Study questions on a nanobody against the MoaD subunit of molybdopterin synthase

The target is MoaD, the small subunit of molybdopterin synthase, from Cytophaga; the sequence used may be one domain of it. MoaD is a sulfur carrier in molybdenum cofactor biosynthesis. The binder is a nanobody, a single antibody domain that grips mainly through three loops, CDR1, CDR2 and CDR3. Residues are numbered sequentially along each chain as shown.

Target sequence: MKVHVFAALKDVMPAALELNATDIRTIRELKETLLLTYPDAVTLLNACRFSSEKEILPLEKEITDYENIFVIPPSSGG

Starting binder sequence: QVQLQESGGGLVQAGGSLRLSCAAAGRTDSLVVRGWFRQAPGKEREFVGTMSLYNGKTYYADSVKGRFIISRDNAKNTVYLQMNSLKPEDTAVYYCAALRYDYATGEYEAYWGQGTQVTVSS

The site on the target is mostly helical, running from T22 to N46, with L19 on a neighbouring strand and I24 and R25 in a loop. It mixes a greasy patch (L35, L36, V42), acids (D23, E29, E32, D40) and bases (R25, R28, K31). In the starting model, the binder's L99 and Y108 from CDR3 cover the middle of this surface, while K57 and Y59 from CDR2 reach the D23 to E29 end.

Both the structures and the binding effects here are computed by a model, not measured in a laboratory. Each mutant is compared with the baseline, the best design so far; a mutant predicted to bind better becomes the new baseline, and otherwise the baseline stays.

Q: Would L to F at position 99 together with E to K at position 107, both in CDR3, leave the binder binding the target any differently from the baseline?

A: Yes, more weakly, by prediction. In the baseline, L99 packs against target residues E32, L35 and L36, and E107 rests on N46. The mutant has no reliable predicted pose, so its new contacts can't be read. One possible reason is that the larger phenylalanine fits poorly where leucine sits, but the two substitutions aren't separated.

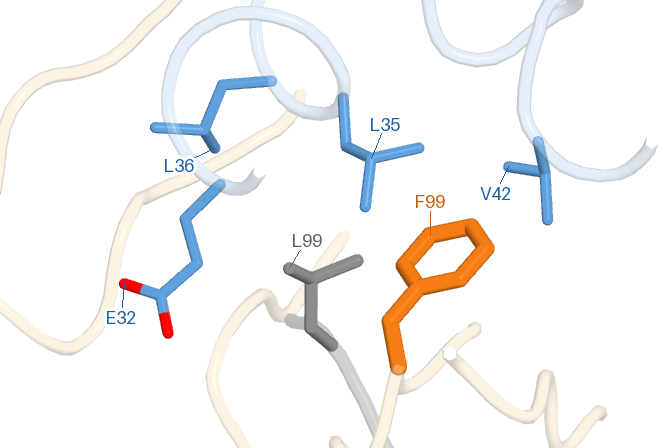
Close-up of L to F at position 99, with the old side chain gray, the new one orange and target residues E32, L35, L36 and V42 blue. Here and below, any dashes link polar atoms that lie close in one sampled model; the text counts only contacts that most of the models share.

Q: Is binding impaired by A to M at position 97, L to V at position 99 and Y to D at position 108, all in CDR3?

A: Yes, predicted binding is impaired. A97 only grazes the target's L36, but L99 packs on E32, L35 and L36. Y108 does more: it hydrogen-bonds to R28 and E32, packs on K31, E32 and L35, and its backbone hydrogen-bonds to N46. The mutant's pose is too uncertain to show what replaces these. Aspartate probably suits this spot badly, since it brings a negative charge towards E32.

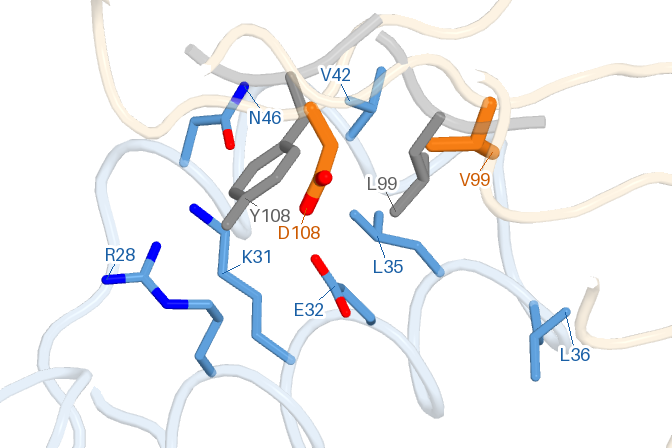
Close-up of Y to D at position 108 and L to V at position 99, with target residues including R28, E32, L35, L36 and N46.

Q: Does binding survive A to M at position 98, L to T at position 99 and A to L at position 110, again all in CDR3, intact?

A: No, it weakens in the prediction. A98 and A110 make only slight contact, with the target's L36 and V42 respectively, while L99 has its full packing on E32, L35 and L36. No trustworthy pose shows where the new side chains go. Threonine is more polar than leucine, which may suit L35 and L36 less well, though any of the three could contribute.

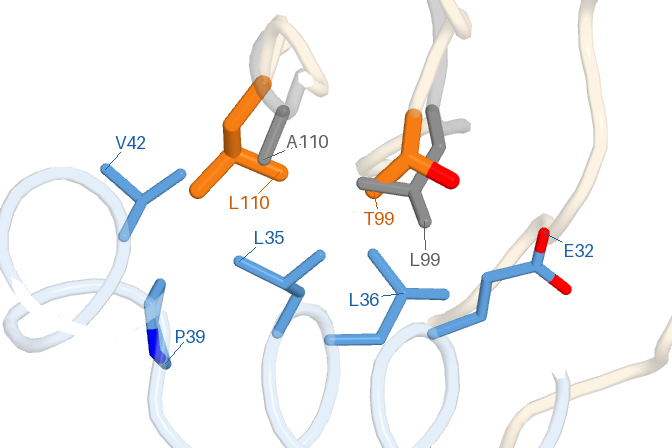
Close-up of L to T at position 99 and A to L at position 110, with target residues E32, L35, L36, P39 and V42.

Q: Is V to A at position 32 in CDR1, combined with T to R at position 50 in CDR2, an upgrade?

A: Yes, a predicted upgrade, and both substitutions join the baseline. V32 brushes the target's E32, and A32 has no lasting contact. T50 merely touches L36, whereas R50 packs on T33 and L36 and hydrogen-bonds to T33. Elsewhere, the binder's F47 gains T37 and W112 gains V42, but F37 loses L36 and T37. These mixed changes don't show which substitution matters.

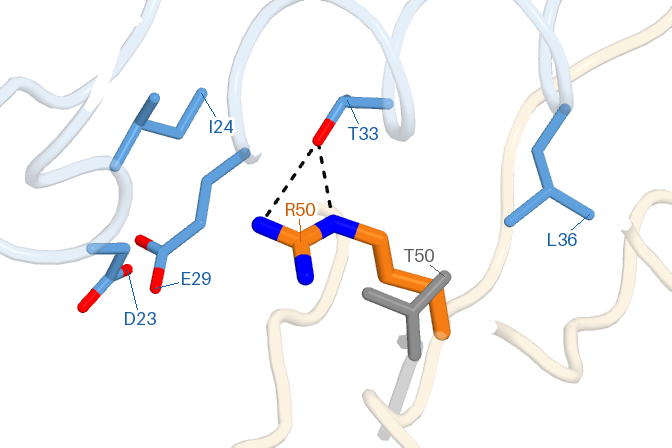
Close-up of T to R at position 50, with target residues D23, I24, E29, T33 and L36.

Q: Assess whether G to D at position 35 (CDR1), N to G at position 55 (CDR2) and L to N at position 99 (CDR3) damage binding to the target.

A: They do; predicted binding suffers badly. G35 lightly touches the target's L36 and N55 lightly touches R25, so L99, packed on E32, L35 and L36, is the largest contact put at risk. The mutant's own pose can't be relied on. Asparagine's polar side chain is probably a poor partner for two leucines, but the loss can't be assigned to it alone.

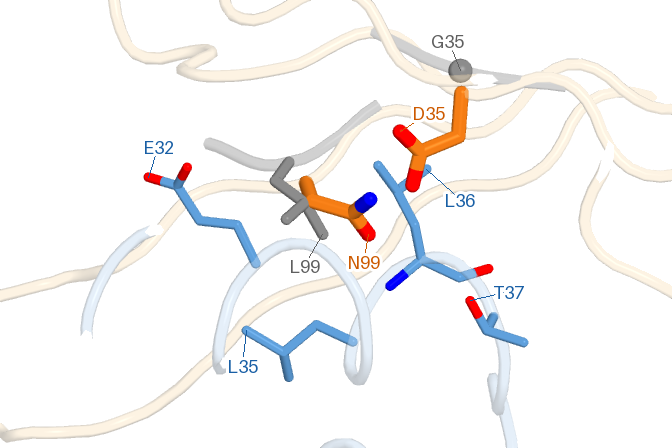
Close-up of L to N at position 99 and G to D at position 35, laid onto the earlier design's pose, with target residues E32, L35, L36 and T37.

Q: Would R to M at position 34 (CDR1), K to R at position 57 (CDR2) and A to I at position 110 (CDR3) leave the binder binding the target any differently from the baseline?

A: Yes, more strongly, by prediction, and all three are carried forward. K57 sits near the target's R25, a like charge. R57 is still near R25 but packs on it and forms a salt bridge with E29. M34 lightly touches L36, and I110 packs on L36 where A110 packed on V42. F37 regains L36, while R45 loses P39, R50 loses T33 and W112 loses V42. The new pairing of opposite charges at E29 plausibly helps, but its share is unknown.

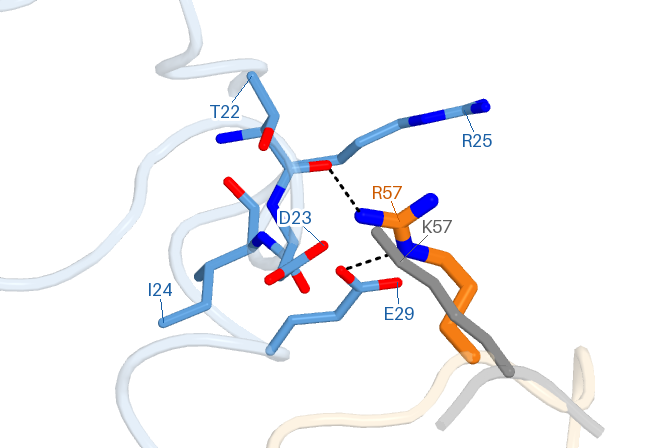
Close-up of K to R at position 57, with target residues T22, D23, I24, R25 and E29.

Q: Is binding impaired by G to F at position 35 (CDR1), T to N at position 58 (CDR2) and Y to D at position 108 (CDR3)?

A: Yes, severely, in the prediction. G35 and T58 make only faint contact, with the target's L36 and D23. Y108 again holds R28 and E32 by hydrogen bonds, packs on K31, E32 and L35, and reaches N46 through its backbone. The model settles on no dependable pose for the mutant. A bulky ring in place of glycine may simply need more room than position 35 offers, though Y108 changes too.

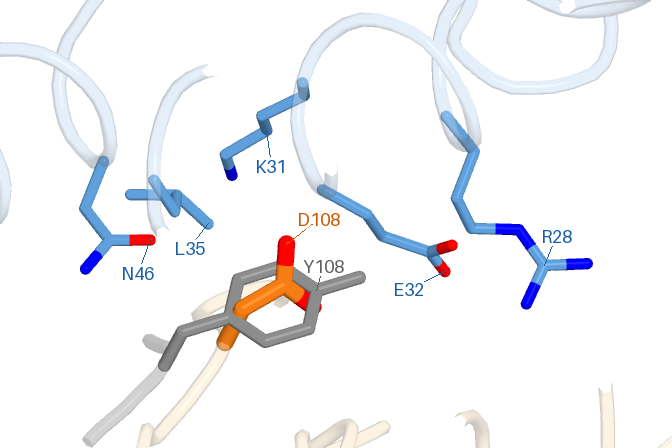
Close-up of Y to D at position 108, with target residues R28, K31, E32, L35 and N46.

Q: Does binding survive A to I at position 32 (CDR1), Y to W at position 108 and I to T at position 110 (both CDR3) intact?

A: No, it weakens greatly in the prediction. A32 barely meets the target's E32, I110 packs on L36, and Y108 has its hydrogen bonds to R28 and E32 besides its packing. What the mutant does instead is unclear, as its pose is not credible. Tryptophan keeps an aromatic ring but lacks tyrosine's hydroxyl, a possible cost at this polar spot; the other two changes may matter as well.

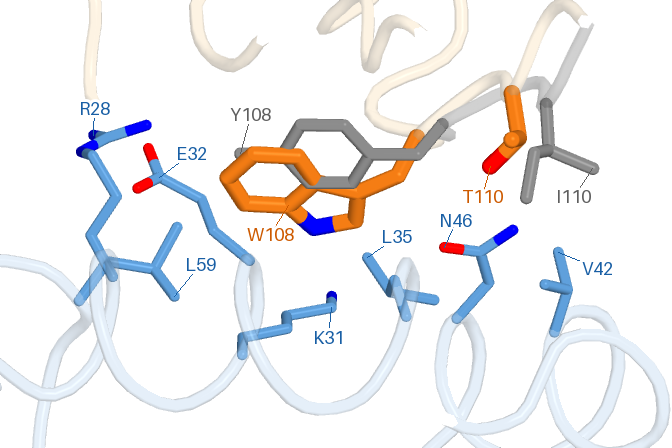
Close-up of Y to W at position 108 and I to T at position 110, with target residues including R28, E32, L35, V42 and N46.

Q: Is G to N at position 35 (CDR1) with Y to N at position 59 (CDR2) an upgrade?

A: No, a large predicted downgrade. Y59 packs on the target's L19, D23, I24 and T33. N59 keeps only D23, though it adds a hydrogen bond there. N35 packs on L36, which G35 merely touches, while R50 loses its packing on L36. The small polar asparagine probably can't replace the broad contact of tyrosine's ring, but the change at 35 is not ruled out as a cause.

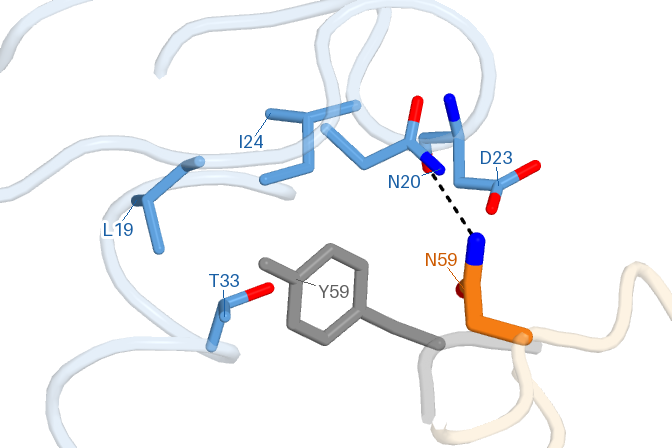
Close-up of Y to N at position 59, with target residues L19, N20, D23, I24 and T33.

Q: Assess whether S to L at position 52 and N to S at position 55, both in CDR2, damage binding to the target.

A: They don't; predicted binding improves, and both enter the baseline. S52 has no steady contact, whereas L52 packs on the target's E29. N55 hydrogen-bonds to E29, and S55 only grazes it. R50 regains T33 and I110 adds P39, but Y59 loses I24, K65 loses its salt bridge with D23, and Y108 loses its hydrogen bond to R28. Leucine's added bulk may outweigh those polar losses.

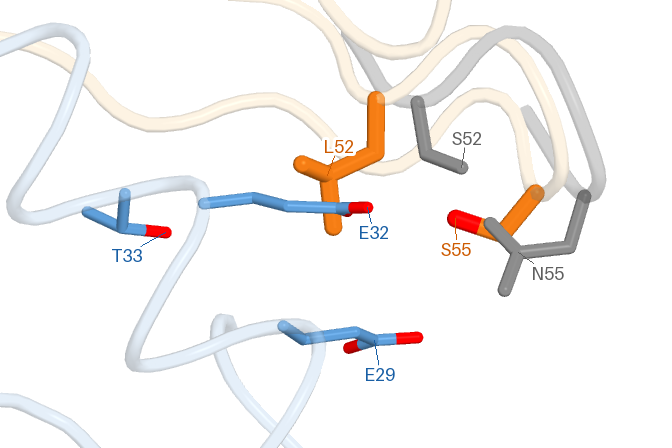
Close-up of S to L at position 52 and N to S at position 55, with target residues E29, E32 and T33.

Q: Would R to E at position 50, S to L at position 55 (both CDR2) and Y to E at position 108 (CDR3) leave the binder binding the target any differently from the baseline?

A: Yes, far more weakly, by prediction. R50 hydrogen-bonds to the target's T33 and packs on T33 and L36, and S55 just touches E29. Y108 packs on K31, E32 and L35, hydrogen-bonds to E32, and uses its backbone to hold N46. No firm pose emerges for the mutant. Glutamate at 108 would probably face repulsion from E32, but the three substitutions can't be told apart.

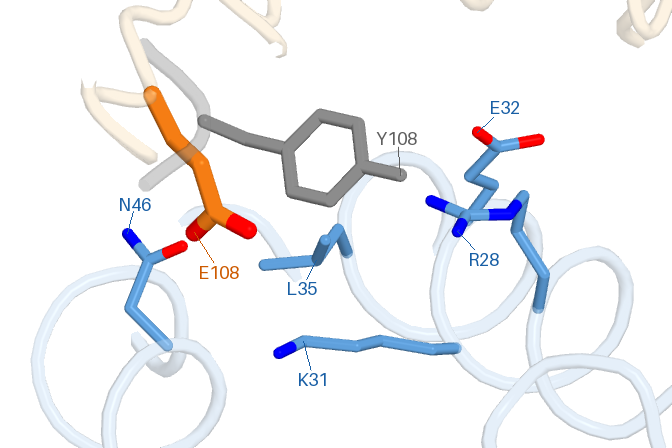
Close-up of Y to E at position 108, laid onto the earlier design's pose, with target residues R28, K31, E32, L35 and N46.

Q: Is binding impaired by R to S at position 57 (CDR2), L to R at position 99 and Y to W at position 108 (both CDR3)?

A: Yes, predicted binding is heavily impaired. All three positions are busy in the baseline: R57 packs on the target's D23 and R25 and forms a salt bridge with E29, L99 packs on E32, L35 and L36, and Y108 bonds to E32 and N46. The mutant's contacts remain unknown for want of a sound pose. Serine has no charge to pair with E29, one likely loss among several.

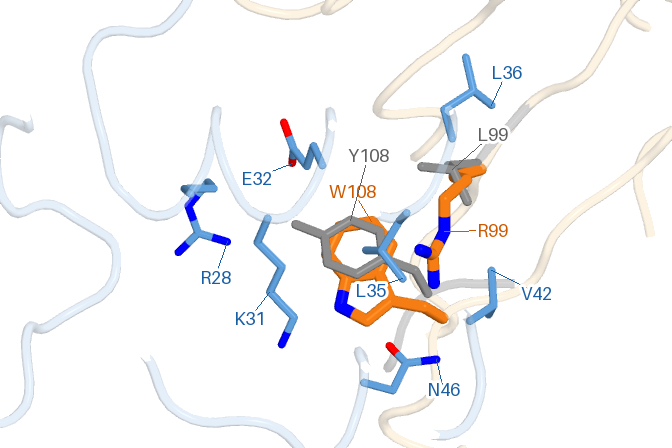
Close-up of Y to W at position 108 and L to R at position 99, laid onto the earlier design's pose, with target residues including R28, E32, L35, L36 and N46.

Q: Does binding survive V to A at position 33 (CDR1), R to T at position 50 (CDR2) and A to D at position 104 (CDR3) intact?

A: Yes, and it improves in the prediction; all three join the baseline, returning position 50 to its original threonine. V33 packs on the target's E32 and L36, but A33 only touches L36. T50 gives up R50's hydrogen bond to T33, keeping faint contact with T33 and L36. D104, like A104, has no steady contact. Meanwhile A32 and L52 gain E32, and I110 gains V42. The contacts don't reveal which substitution brings the gain.

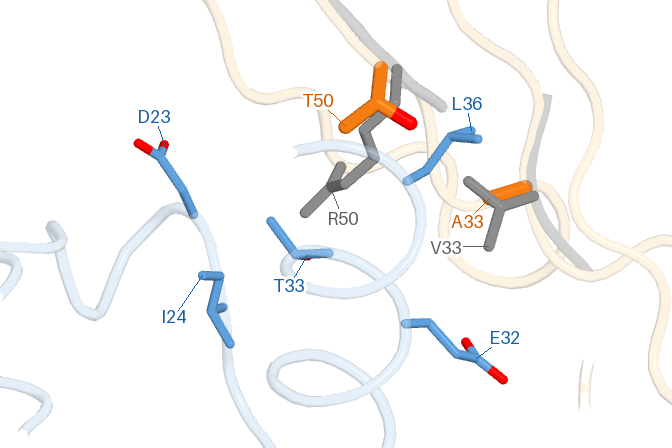
Close-up of R to T at position 50 and V to A at position 33, with target residues D23, I24, E32, T33 and L36.

Q: Is the trio of A to V at position 33 (CDR1), L to I at position 52 (CDR2) and I to L at position 110 (CDR3) an upgrade?

A: No, a predicted downgrade. V33 does pack on the target's E32 and L36, and T50 gains L36. Against that, I52 keeps E29 but loses E32, L110 keeps P39 and V42 but loses L36, and both A32 and L99 lose E32. These greasy side chains are close in size, so their shape may matter, but the contacts don't identify a culprit.

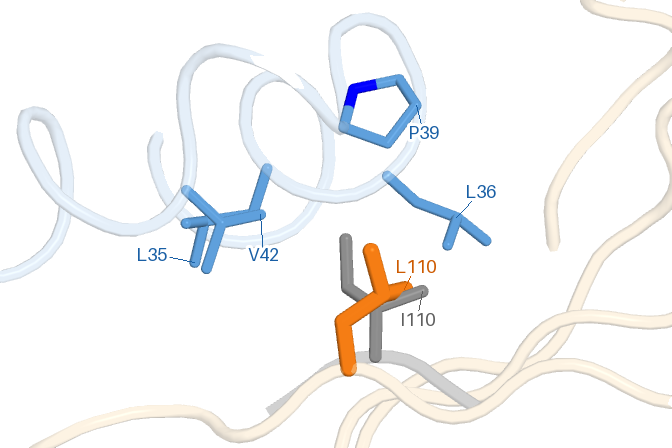
Close-up of I to L at position 110, with target residues L35, L36, P39 and V42.

Q: Assess whether M to R at position 34 (CDR1) and L to S at position 52 (CDR2) damage binding to the target.

A: They do; predicted binding suffers. L52 packs on the target's E29 and E32, while S52 has no steady contact. R34 touches L36 as lightly as M34 does, and T50 gains packing on L36. Serine is probably too small to make leucine's contacts, though the added charge at 34 could also contribute.

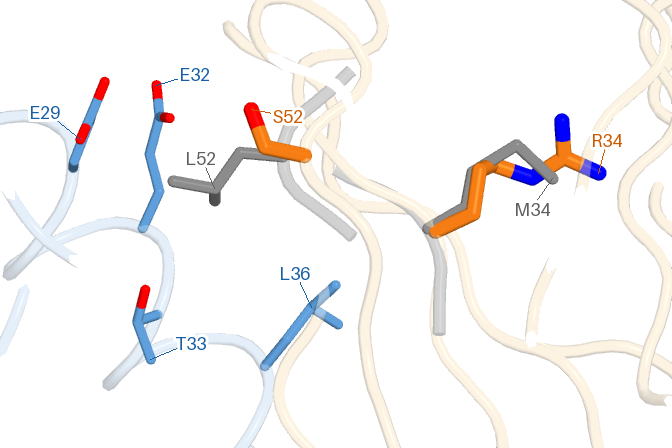
Close-up of L to S at position 52 and M to R at position 34, with target residues E29, E32, T33 and L36.

Q: Would A to G at position 33 (CDR1), Y to A at position 59 (CDR2) and I to A at position 110 (CDR3) leave the binder binding the target any differently from the baseline?

A: Yes, far more weakly, by prediction. Y59 packs on the target's L19 and T33, and A59 loses both. I110 packs on L36, P39 and V42, and A110 retains only a faint touch on V42. G33 still brushes L36, as A33 does, and T50 gains L36. Trimming two large side chains probably removes much of the contact surface, though their separate costs are unknown.

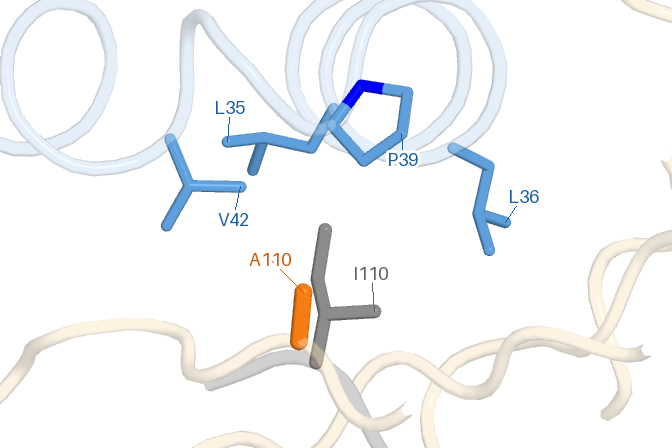
Close-up of I to A at position 110, with target residues L35, L36, P39 and V42.

Q: Is binding impaired by G to S at position 35 (CDR1), L to M at position 52 and S to R at position 55 (both CDR2)?

A: Yes, strongly, in the prediction. There are gains: S35 and A33 pack on the target's L36, R55 forms a salt bridge with E29, and Y108 hydrogen-bonds to R28. But M52 loses E29, R57 loses its packing on R25, and Y59 loses L19. R55 also lies near R25, and that like charge may offset its salt bridge. The contacts alone don't explain so large a drop.

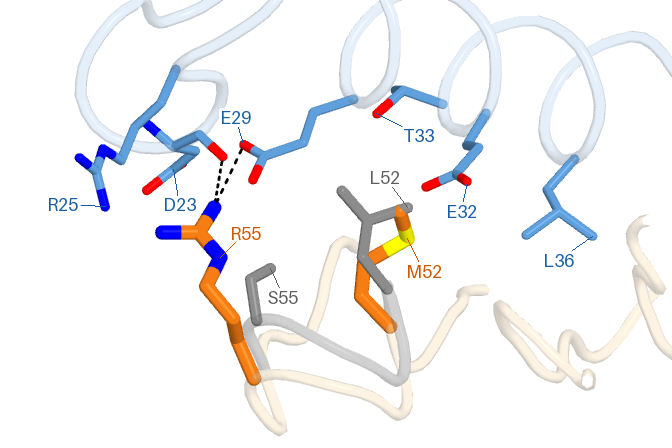
Close-up of L to M at position 52 and S to R at position 55, with target residues including R25, E29, E32 and L36.

Q: Does binding survive A to F at position 32 (CDR1) and Y to F at position 59 (CDR2) intact?

A: No, it weakens in the prediction. F32 packs on the target's E32, just as A32 does. F59 keeps T33 and gains D23 and I24, but loses L19. Phenylalanine lacks tyrosine's hydroxyl, yet Y59 makes no hydrogen bond in this baseline, so the contacts leave the decline unexplained.

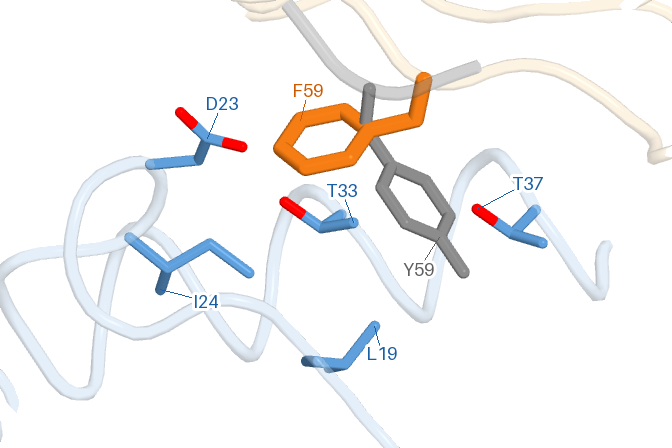
Close-up of Y to F at position 59, with target residues L19, D23, I24, T33 and T37.

Q: Is G to L at position 35 (CDR1), with R to A at position 57 (CDR2) and E to K at position 107 (CDR3), an upgrade?

A: No, a large predicted downgrade. R57 is well occupied: it packs on the target's D23 and R25, forms a salt bridge with E29 and hydrogen-bonds to the backbone of T22. E107 packs on N46, and G35 just touches L36. The mutant yields no pose worth interpreting. Alanine can't supply the charge that pairs with E29, a probable cost, but all three changes are confounded.

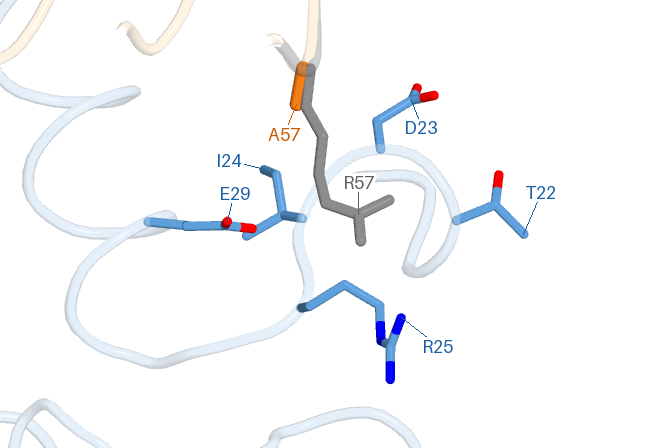
Close-up of R to A at position 57, laid onto the earlier design's pose, with target residues T22, D23, I24, R25 and E29.

The best design overall is therefore the baseline set by the mutant with A33, T50 and D104. It is predicted to bind far better than the starting nanobody, and its modelled interface is held with moderate confidence.

Final binder sequence: QVQLQESGGGLVQAGGSLRLSCAAAGRTDSLAAMGWFRQAPGKEREFVGTMLLYSGRTYYADSVKGRFIISRDNAKNTVYLQMNSLKPEDTAVYYCAALRYDYDTGEYEIYWGQGTQVTVSS

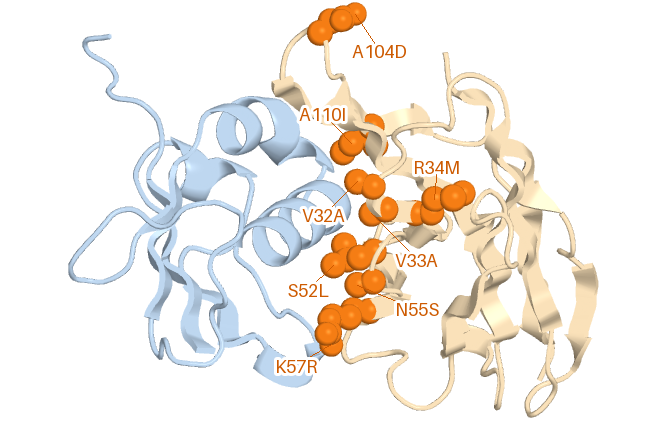
The whole final complex, with the target pale blue, the binder pale orange and the side chains that differ from the start shown as orange spheres.

What does this target want from a binder? The predictions favor a greasy centre flanked by well-placed polar groups. At position 99, leucine meets the target's E32, L35 and L36, and every replacement tried, whether larger, smaller, polar or charged, comes with weaker predicted binding. At 110, isoleucine covers L36, P39 and V42; designs with leucine, threonine or a return to alanine there fare worse. At 52, leucine against E29 and E32 is preferred to the serine, isoleucine and methionine mutants.

Tyrosine is favored at 108, where it packs on K31, E32 and L35 and bonds to E32, with its backbone holding N46. Aspartate, glutamate and tryptophan all appear in weaker mutants. Tyrosine also looks best at 59, near L19 and T33. At 57, arginine suits the acidic end through its salt bridge with E29, despite R25 nearby.

The predictions also favor small residues in CDR1: alanine at 32 and 33, and glycine at 35, where every side chain tried accompanies a large predicted loss, even when it gains contact with L36. Avoid acids facing E32, polar or charged groups against L35 and L36, and lysine in place of E107 beside N46. Nearly all of this comes from combined substitutions, so each lesson is a lead to test singly, not a settled rule.